Interviewer: The target is a DUF1993 domain-containing protein from Erythrobacteraceae, and the binder is a small two-helix protein with a loop at its tail. Here are both chains.

Target sequence: MHTAETLLTTYDNMLGSLDGWLGKAADHGGDALLERRLTDDMFPLSRQVRFCCNLPGETMAGAAGVAYSSSDIDDETLTAARERIAATRALIQGWRKTPFGGDDAAVELSLANGMTFDLDTAGYVRDWALPQFYFHLMTAYAILRTAGVPLGKADYVGYMFRYLRQPPASAS

Starting binder: MTEEERKAQAYADYFAAEGVIEEEKERVVRALEEKGALLAGARATLAYEKLQRDNMEDFVRALGLDPLTVFDQ

Structure prediction before any mutation:
Amino acid sequence: MHTAETLLTTYDNMLGSLDGWLGKAADHGGDALLERRLTDDMFPLSRQVRFCCNLPGETMAGAAGVAYSSSDIDDETLTAARERIAATRALIQGWRKTPFGGDDAAVELSLANGMTFDLDTAGYVRDWALPQFYFHLMTAYAILRTAGVPLGKADYVGYMFRYLRQPPASAS
Amino acid sequence: MTEEERKAQAYADYFAAEGVIEEEKERVVRALEEKGALLAGARATLAYEKLQRDNMEDFVRALGLDPLTVFDQ
């Protein structure tokens, strides 16, 4: 399995889905939705989106040595959040040309609390980066869904229609 | 119109529109990316993806299904 291609394509597909959800959010509550939380002790939608947009670059920094500076801005409008998604997807396209080290290359994960974890690239992507991304992505989905935005699984994995089997043409 | 005929028409309409959208998306986005205009390419991608989502929802409804539940068991 090509870890980098799978990772970047996963981020790209899911950020496209997230943009679609924010498009529906504009029609079903607008910018006020960015302040909603699932619970008082979880981050608001604006920050869930920020984390989803930061994670591809943080992953490339950790796994491939790419220079990347995470944003610390929670967007105040859905338009700004959707522009952040566009900007992130542009970065992803540029990174498709950047080789990862091999899957066994060492990765050091340091947390703000002082703990450091030693992984390889495959483990870092599988066990940390993708789980973190999906946590924030699904939290964004849940915030929007509980707020009444009409989302279903086709909004989540809508790109699956790319693989829809076309029936044979009728014989006539 | 029979159920089989309705489903066949929904598939035909879906693939006809999807083919047009995908062809134009690929042409426009590739041209932008080849010029190094990656942000413009991403914006175009997002715009075409909205058209693809709209077409998908039309297809699902034409099958008599609800886009919100189409992937449920």

Interviewer: How does the starting design sit?

Designer: Helix 1 of the binder lays Y11, Y14 and F15 against the target's loop around L164. Helix 2 does most of the rest. Its L38, L39 and A42 lie along the target helix that carries A86, A87 and A90, with binder R43 paired to target E83 and binder E49 to target R89. Further along, binder M56, F59 and V60 cover target F161. In the tail, binder L68 rests on target P150 and L151, and F71 reaches K153, A154, V157 and F161. All of this is computed: the poses and the binding effects are plausible predictions, and nothing here has been measured.

Interviewer: The first step combines three replacements, E18R, Y48F and E57Y. What do the old residues do?

Designer: Binder E18 and Y48 have no steady contact with the target. Binder E57 does: it forms a salt bridge with target K24, though it also sits near target D155, which carries the same charge. With all three changed, the design is far less likely to bind, by the model. No trustworthy placement comes back, so there are no new contacts to read. One possible reason is the lost charge pairing with K24, but the step can't separate the three. The starting design remains the incumbent.

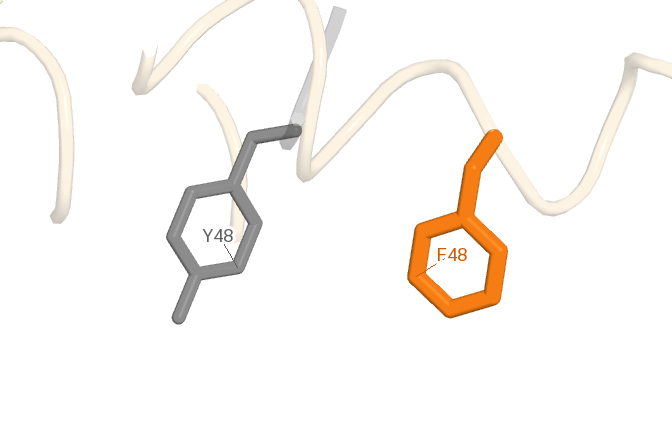
Binder replacement Y48F, with the old side chain in gray and the new one in orange, laid onto the earlier design's pose, where no target residue (blue elsewhere) is close enough to be drawn. Each close-up shows one of several predicted models, with close polar atoms joined by dashes; a bond that most other predictions lack is treated as absent in the text.

Interviewer: Next, A42W with R43K, side by side on helix 2. What is there to begin with?

Designer: Binder A42 nestles against target A86, R89 and A90, and binder R43 holds its salt bridge with target E83. The pair is predicted to be strongly deleterious, and again the model finds no pose it trusts. K43 keeps the positive charge, so the likelier problem is the bulk of tryptophan where a small alanine fitted, though that is only an inference. The incumbent stays.

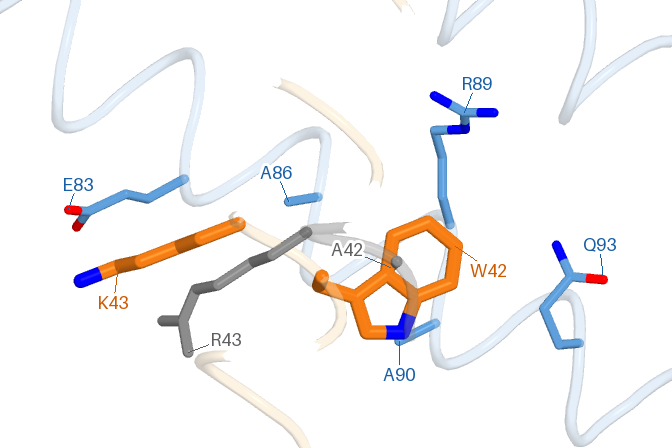
Binder replacements A42W and R43K, shown with target residues E83, A86, R89, A90 and Q93.

Interviewer: Then E33I, E57K and L68T together, still on the starting design.

Designer: Binder E33 only grazes target Q93. E57 has its salt bridge with target K24, and L68 covers target P150 and L151. Binding is predicted to weaken greatly, with no reliable placement. E57K would put a positive charge where target K24 already has one, which plausibly hurts, but the other two changes could share the blame. Nothing is carried forward.

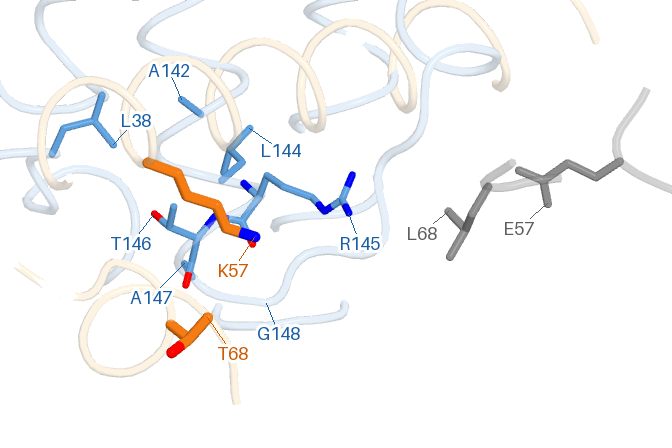
Binder replacements L68T and E57K, laid onto the earlier design's pose, with target residues L38, A142, L144, R145, T146, A147 and G148.

Interviewer: Now E57Y comes back, this time alone. Does that settle its part in the first step?

Designer: Partly. The residue being lost is the same E57, paired with target K24 and close to target D155. On its own, the replacement makes the design far less likely to bind, by the model, and no dependable pose emerges. So E57Y is enough to sink this version of the binder, whatever the other two changes did. Loss of the salt bridge is the natural suspect. The incumbent is unchanged.

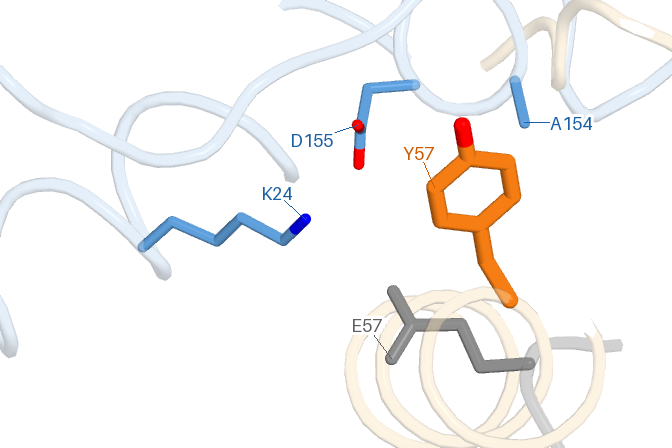
Binder replacement E57Y, laid onto the earlier design's pose, with target residues K24, A154 and D155.

Interviewer: R43L and P67R are next. One removes a charge and the other adds one.

Designer: Binder R43 is the partner of target E83, while P67, in the tail loop, just brushes target A154. The modelled interface deteriorates badly, to the point that no placement is credible. Leucine can't pair with an acid, so the loss of that salt bridge may matter, but P67R is not separated from it. The starting design still stands.

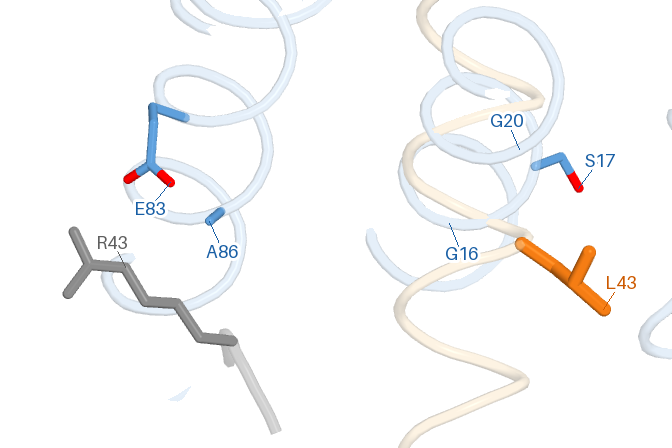
Binder replacement R43L, laid onto the earlier design's pose, with target residues G16, S17, G20, E83 and A86.

Interviewer: E18R returns, now with L46N and R53S. What do those positions touch?

Designer: E18 still has no steady contact. Binder L46 lies on target D19, A86 and R89, and binder R53 sits near target R82, positive beside positive. This trio is predicted to strengthen binding by a wide margin, and it becomes the incumbent. R18 now hydrogen-bonds to the backbone of target F161 and R162. N46 keeps D19 and adds a hydrogen bond to R89, while S53 touches nothing steadily. Polar partners at 18 and 46 and one less charge clash could all help, and the step doesn't say which counts most.

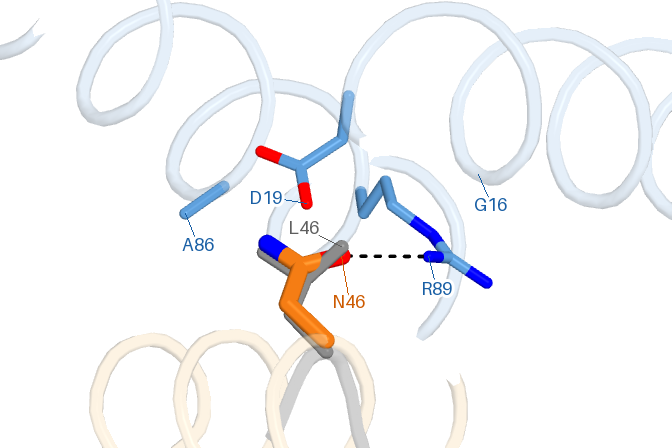
Binder replacement L46N, shown with target residues G16, D19, A86 and R89.

Interviewer: With those three in place, L68F is tried alone in the tail.

Designer: Binder L68 covers target P150 and L151. Phenylalanine there is predicted to bind worse, so leucine stays. Oddly, F68 keeps both contacts and adds target G152. The contacts don't explain the loss.

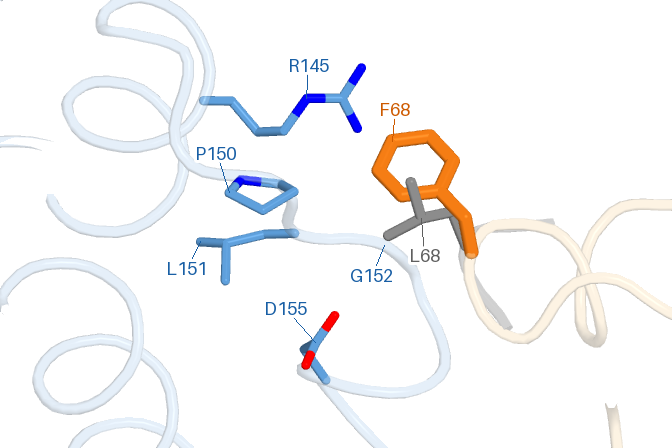
Binder replacement L68F, shown with target residues R145, P150, L151, G152 and D155.

Interviewer: Y11W, on helix 1, swaps one aromatic for a larger one.

Designer: Binder Y11 sits on target L164 and P167. By the model, the tryptophan version is more likely to bind, and it is the new incumbent. W11 meets the same two residues, although the neighbouring binder F15 loses its contact with target R165. A broader aromatic face against a leucine and a proline is a reasonable explanation.

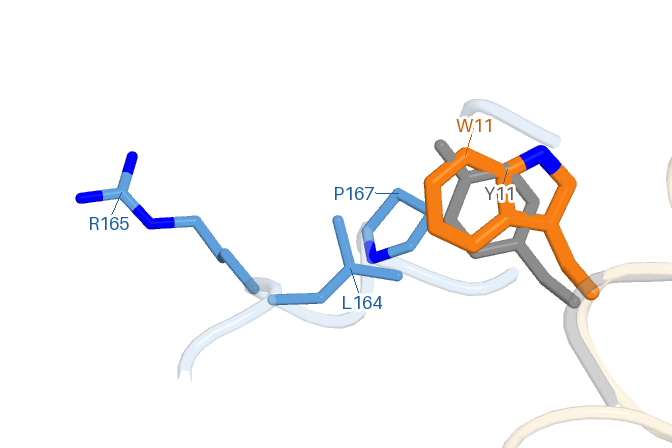
Binder replacement Y11W, shown with target residues L164, R165 and P167.

Interviewer: And L38P with K50Q, both on helix 2?

Designer: Binder L38 leans on target A90, and K50 has no steady contact. The pair is predicted to be deleterious, so the incumbent keeps both old residues. P38 has only a faint touch on A90, and Q50 gains an equally faint one on target G20. Proline is a poor fit within a helix and offers less greasy surface than leucine, which probably accounts for some of the loss.

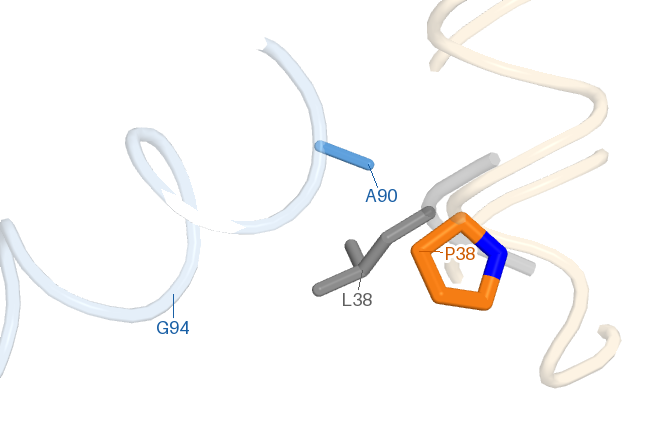
Binder replacement L38P, shown with target residues A90 and G94.

Interviewer: E24A is a single replacement on helix 1. Is E24 at the interface at all?

Designer: Not steadily; it has no lasting contact with the target. Even so, the model rates the alanine version far less likely to bind and can't place it with confidence. Nothing in the contacts accounts for this. The incumbent stays, with a reminder that a residue away from the interface can still matter to the prediction.

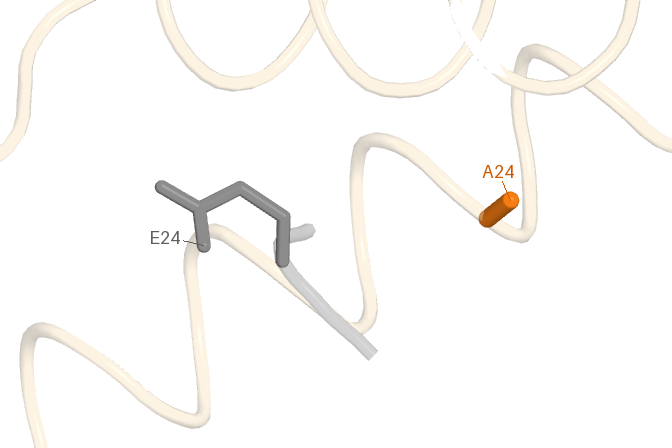
Binder replacement E24A, laid onto the earlier design's pose, where no target residue is close enough to be drawn.

Interviewer: E57Y appears again, now with Q73D at the very end of the chain and on a changed background.

Designer: The old E57 has the same mixed position, bridged to target K24 and crowded by target D155. Q73 touches nothing steadily. This time the modelled interface improves, and both replacements enter the incumbent. Y57 hydrogen-bonds to both K24 and D155 and rests against D155, while D73 still has no steady contact; binder F71 loses target M160. A neutral tyrosine can partner both charges without repelling D155. Why it fails on the starting design but does well here, the contacts don't show, and Q73D may contribute.

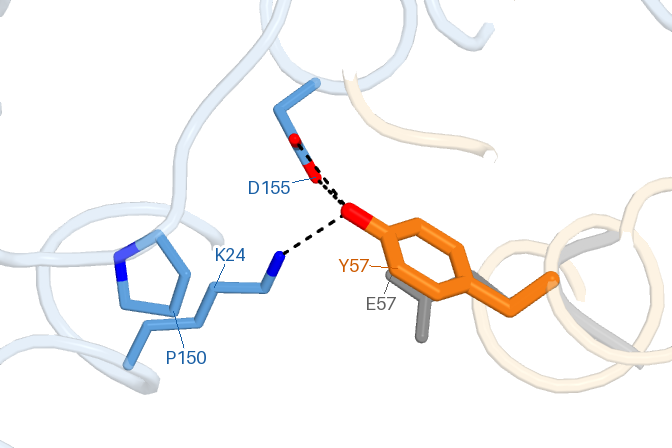
Binder replacement E57Y on the later background, shown with target residues K24, P150 and D155.

Interviewer: Next come E33S, L39E and V60E, which put two new acids on helix 2.

Designer: Binder E33 just grazes target Q93. L39 lies on target A86 and A87, and V60 on target F161. Together the changes are predicted to weaken binding severely, and the incumbent holds. E39 keeps A87 but not A86, E60 has only slight contact with A154 and F161, S33 has none that lasts, and binder L38 loses A90. Charged side chains suit these greasy surfaces poorly, which is the likely reason.

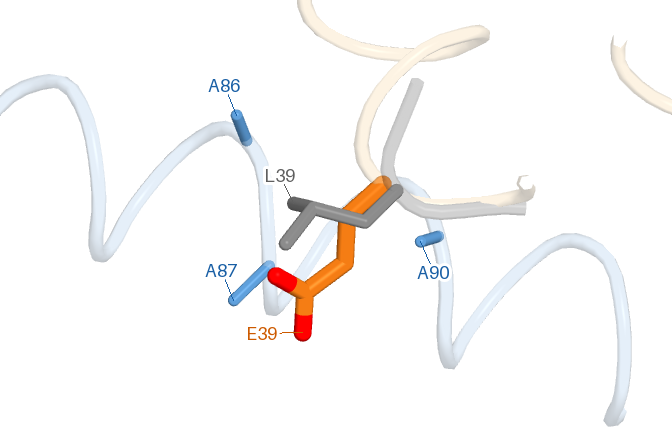
Binder replacement L39E, shown with target residues A86, A87 and A90.

Interviewer: R43K and Y57H look gentler. What is at stake?

Designer: Binder R43 has its salt bridge with target E83, and Y57 has its hydrogen bonds to target K24 and D155 plus its contact against D155. The pair is predicted to bind worse, so neither is kept. K43 still pairs with E83, and H57 still hydrogen-bonds to both partners, but it no longer rests against D155. Binder Y14 even gains a hydrogen bond to the backbone of target F161. The smaller ring at 57 may be the cost, though the two changes come together.

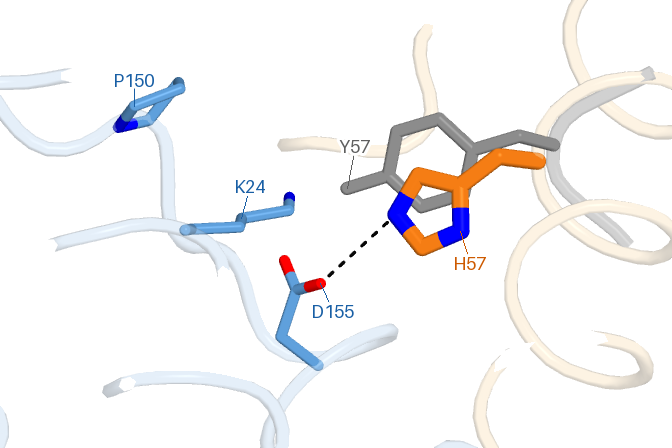
Binder replacement Y57H, shown with target residues K24, P150 and D155.

Interviewer: L39D tests that leucine by itself.

Designer: Binder L39 covers target A86 and A87. With aspartate, the design is less likely to bind, by the model, and leucine is retained. D39 makes only glancing contact with A87 and A90, and binder Y57 loses its contact against target D155. A short, charged side chain facing alanines is a likely cause.

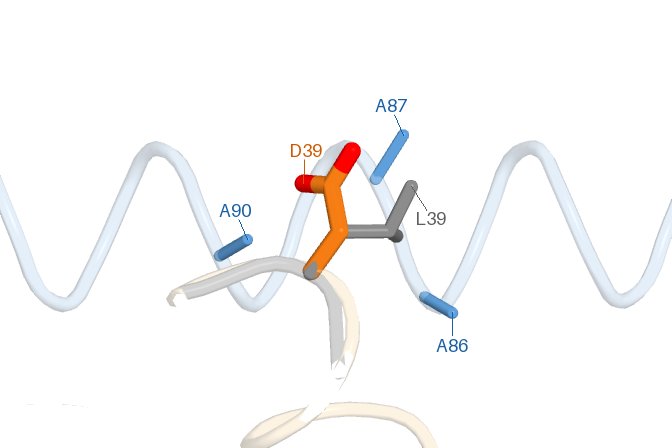
Binder replacement L39D, shown with target residues A86, A87 and A90.

Interviewer: A42T and N46A are one turn apart on helix 2. What do they replace?

Designer: Binder A42 sits against target A86, R89 and A90. N46 touches target D19 and hydrogen-bonds to R89. The prediction is weaker binding, and the incumbent stands. T42 keeps all of its contacts and adds a hydrogen bond to the backbone of A90, whereas A46 loses the bond to R89 and has only a light touch on D19. Around them, binder L39 trades A87 for A90, and L38 loses A90. The missing polar partner for R89 is the more visible loss, but the two effects aren't separated.

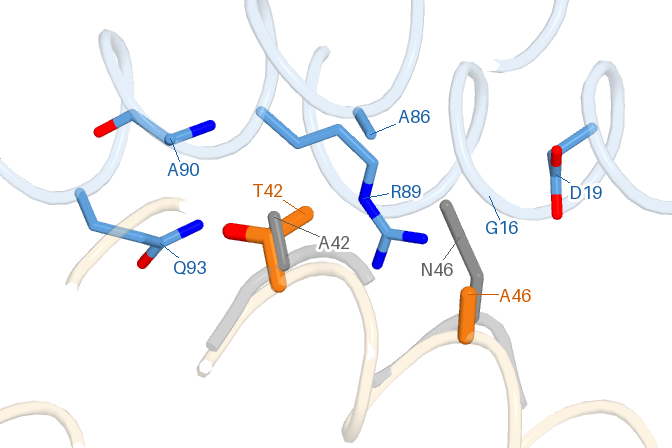
Binder replacements A42T and N46A, shown with target residues G16, D19, A86, R89, A90 and Q93.

Interviewer: Now a triple on helix 2: E49Y, M56L and F59I.

Designer: Binder E49 is bridged to target R89, M56 covers target A154 and F161, and F59 covers target F161 and L164. The combination is predicted to be highly deleterious, with no pose worth trusting, and it is dropped. Tyrosine can't replace the negative charge facing R89, which may be part of it. The step can't tell whether M56L or F59I also hurts.

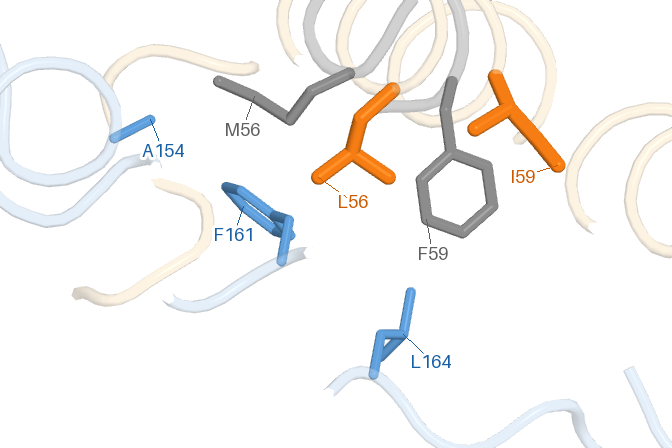
Binder replacements M56L and F59I, shown with target residues A154, F161 and L164.

Interviewer: L39I keeps position 39 greasy, and P67T goes with it.

Designer: Binder L39 covers target A86 and A87, and P67 just brushes target A154. The model expects much weaker binding, so the incumbent keeps both. I39 has only slight contact with A87 and A90, and T67 is as marginal as the proline was. Binder Y14 gains a hydrogen bond to the backbone of target F161, but Y57 loses its contact against D155. Isoleucine is as greasy as leucine but shaped differently, so shape may matter here, with P67T not ruled out.

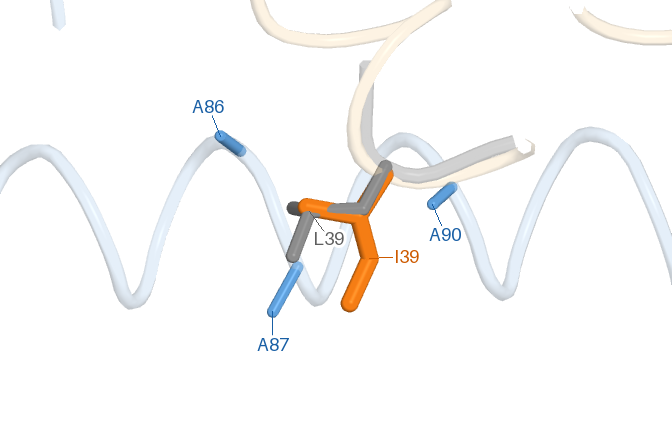
Binder replacement L39I, shown with target residues A86, A87 and A90.

Interviewer: And T45S, a very small change?

Designer: Binder T45 has only a light touch on target R89. The replacement is predicted to be neutral, and the incumbent keeps threonine. S45 has the same light touch, and binder F71 picks up target M160. Both side chains are small and carry a hydroxyl, so little difference is expected.

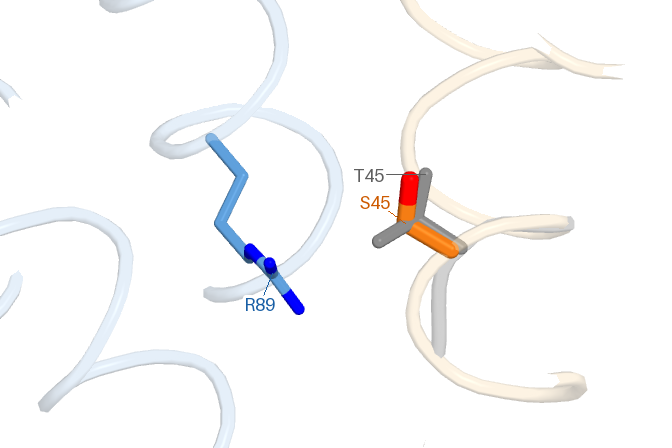
Binder replacement T45S, shown with target residue R89.

Interviewer: So which design is the overall best?

Designer: The incumbent that carries E18R, L46N, R53S, Y11W, E57Y and Q73D. It is predicted to bind far better than the starting design, with a confidently modelled interface.

Final binder: MTEEERKAQAWADYFAARGVIEEEKERVVRALEEKGALLAGARATNAYEKLQSDNMYDFVRALGLDPLTVFDD

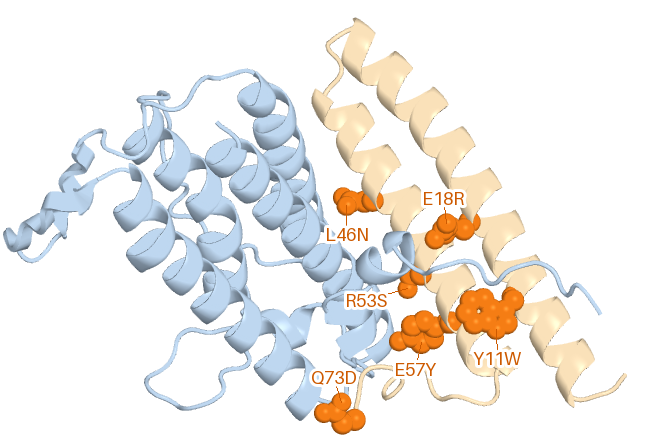
The whole final complex, with the target in pale blue, the binder in pale orange, and the side chains that differ from the start as orange spheres.

Interviewer: What does this target want from a binder?

Designer: The predictions favor a greasy strip on helix 2 against target A86, A87 and A90. Leucine at binder 39 is the clearest case: aspartate alone is worse, and glutamate and isoleucine also lose, though in company. Leucine at 38 looks better than proline, and a small residue at 42 looks safer than tryptophan, both judged from combined changes.

Around that strip, charges want partners. Binder R43 answers target E83 and E49 answers R89, and every step that changes either one loses, though never in isolation. Asparagine at 46 suits D19 and R89, and arginine at 18 can reach the backbone of F161 and R162, but their gains arrive together with R53S.

At the target's loop, a broad aromatic at binder 11 is favored over L164 and P167, with tryptophan ahead of tyrosine. Binder M56, F59 and V60 provide greasy cover for F161, where an acid at 60 is a poor bet. In the tail, leucine at 68 is predicted to do better than phenylalanine, for reasons the contacts don't reveal.

Position 57 needs the most care. Tyrosine is favored between K24 and D155 in the final background, yet fails alone in the starting one, so a replacement that loses once may deserve another try after its surroundings change. What to avoid is acids on the greasy strip, unpaired charges, and the assumption that a residue without contacts, such as E24, is free to change.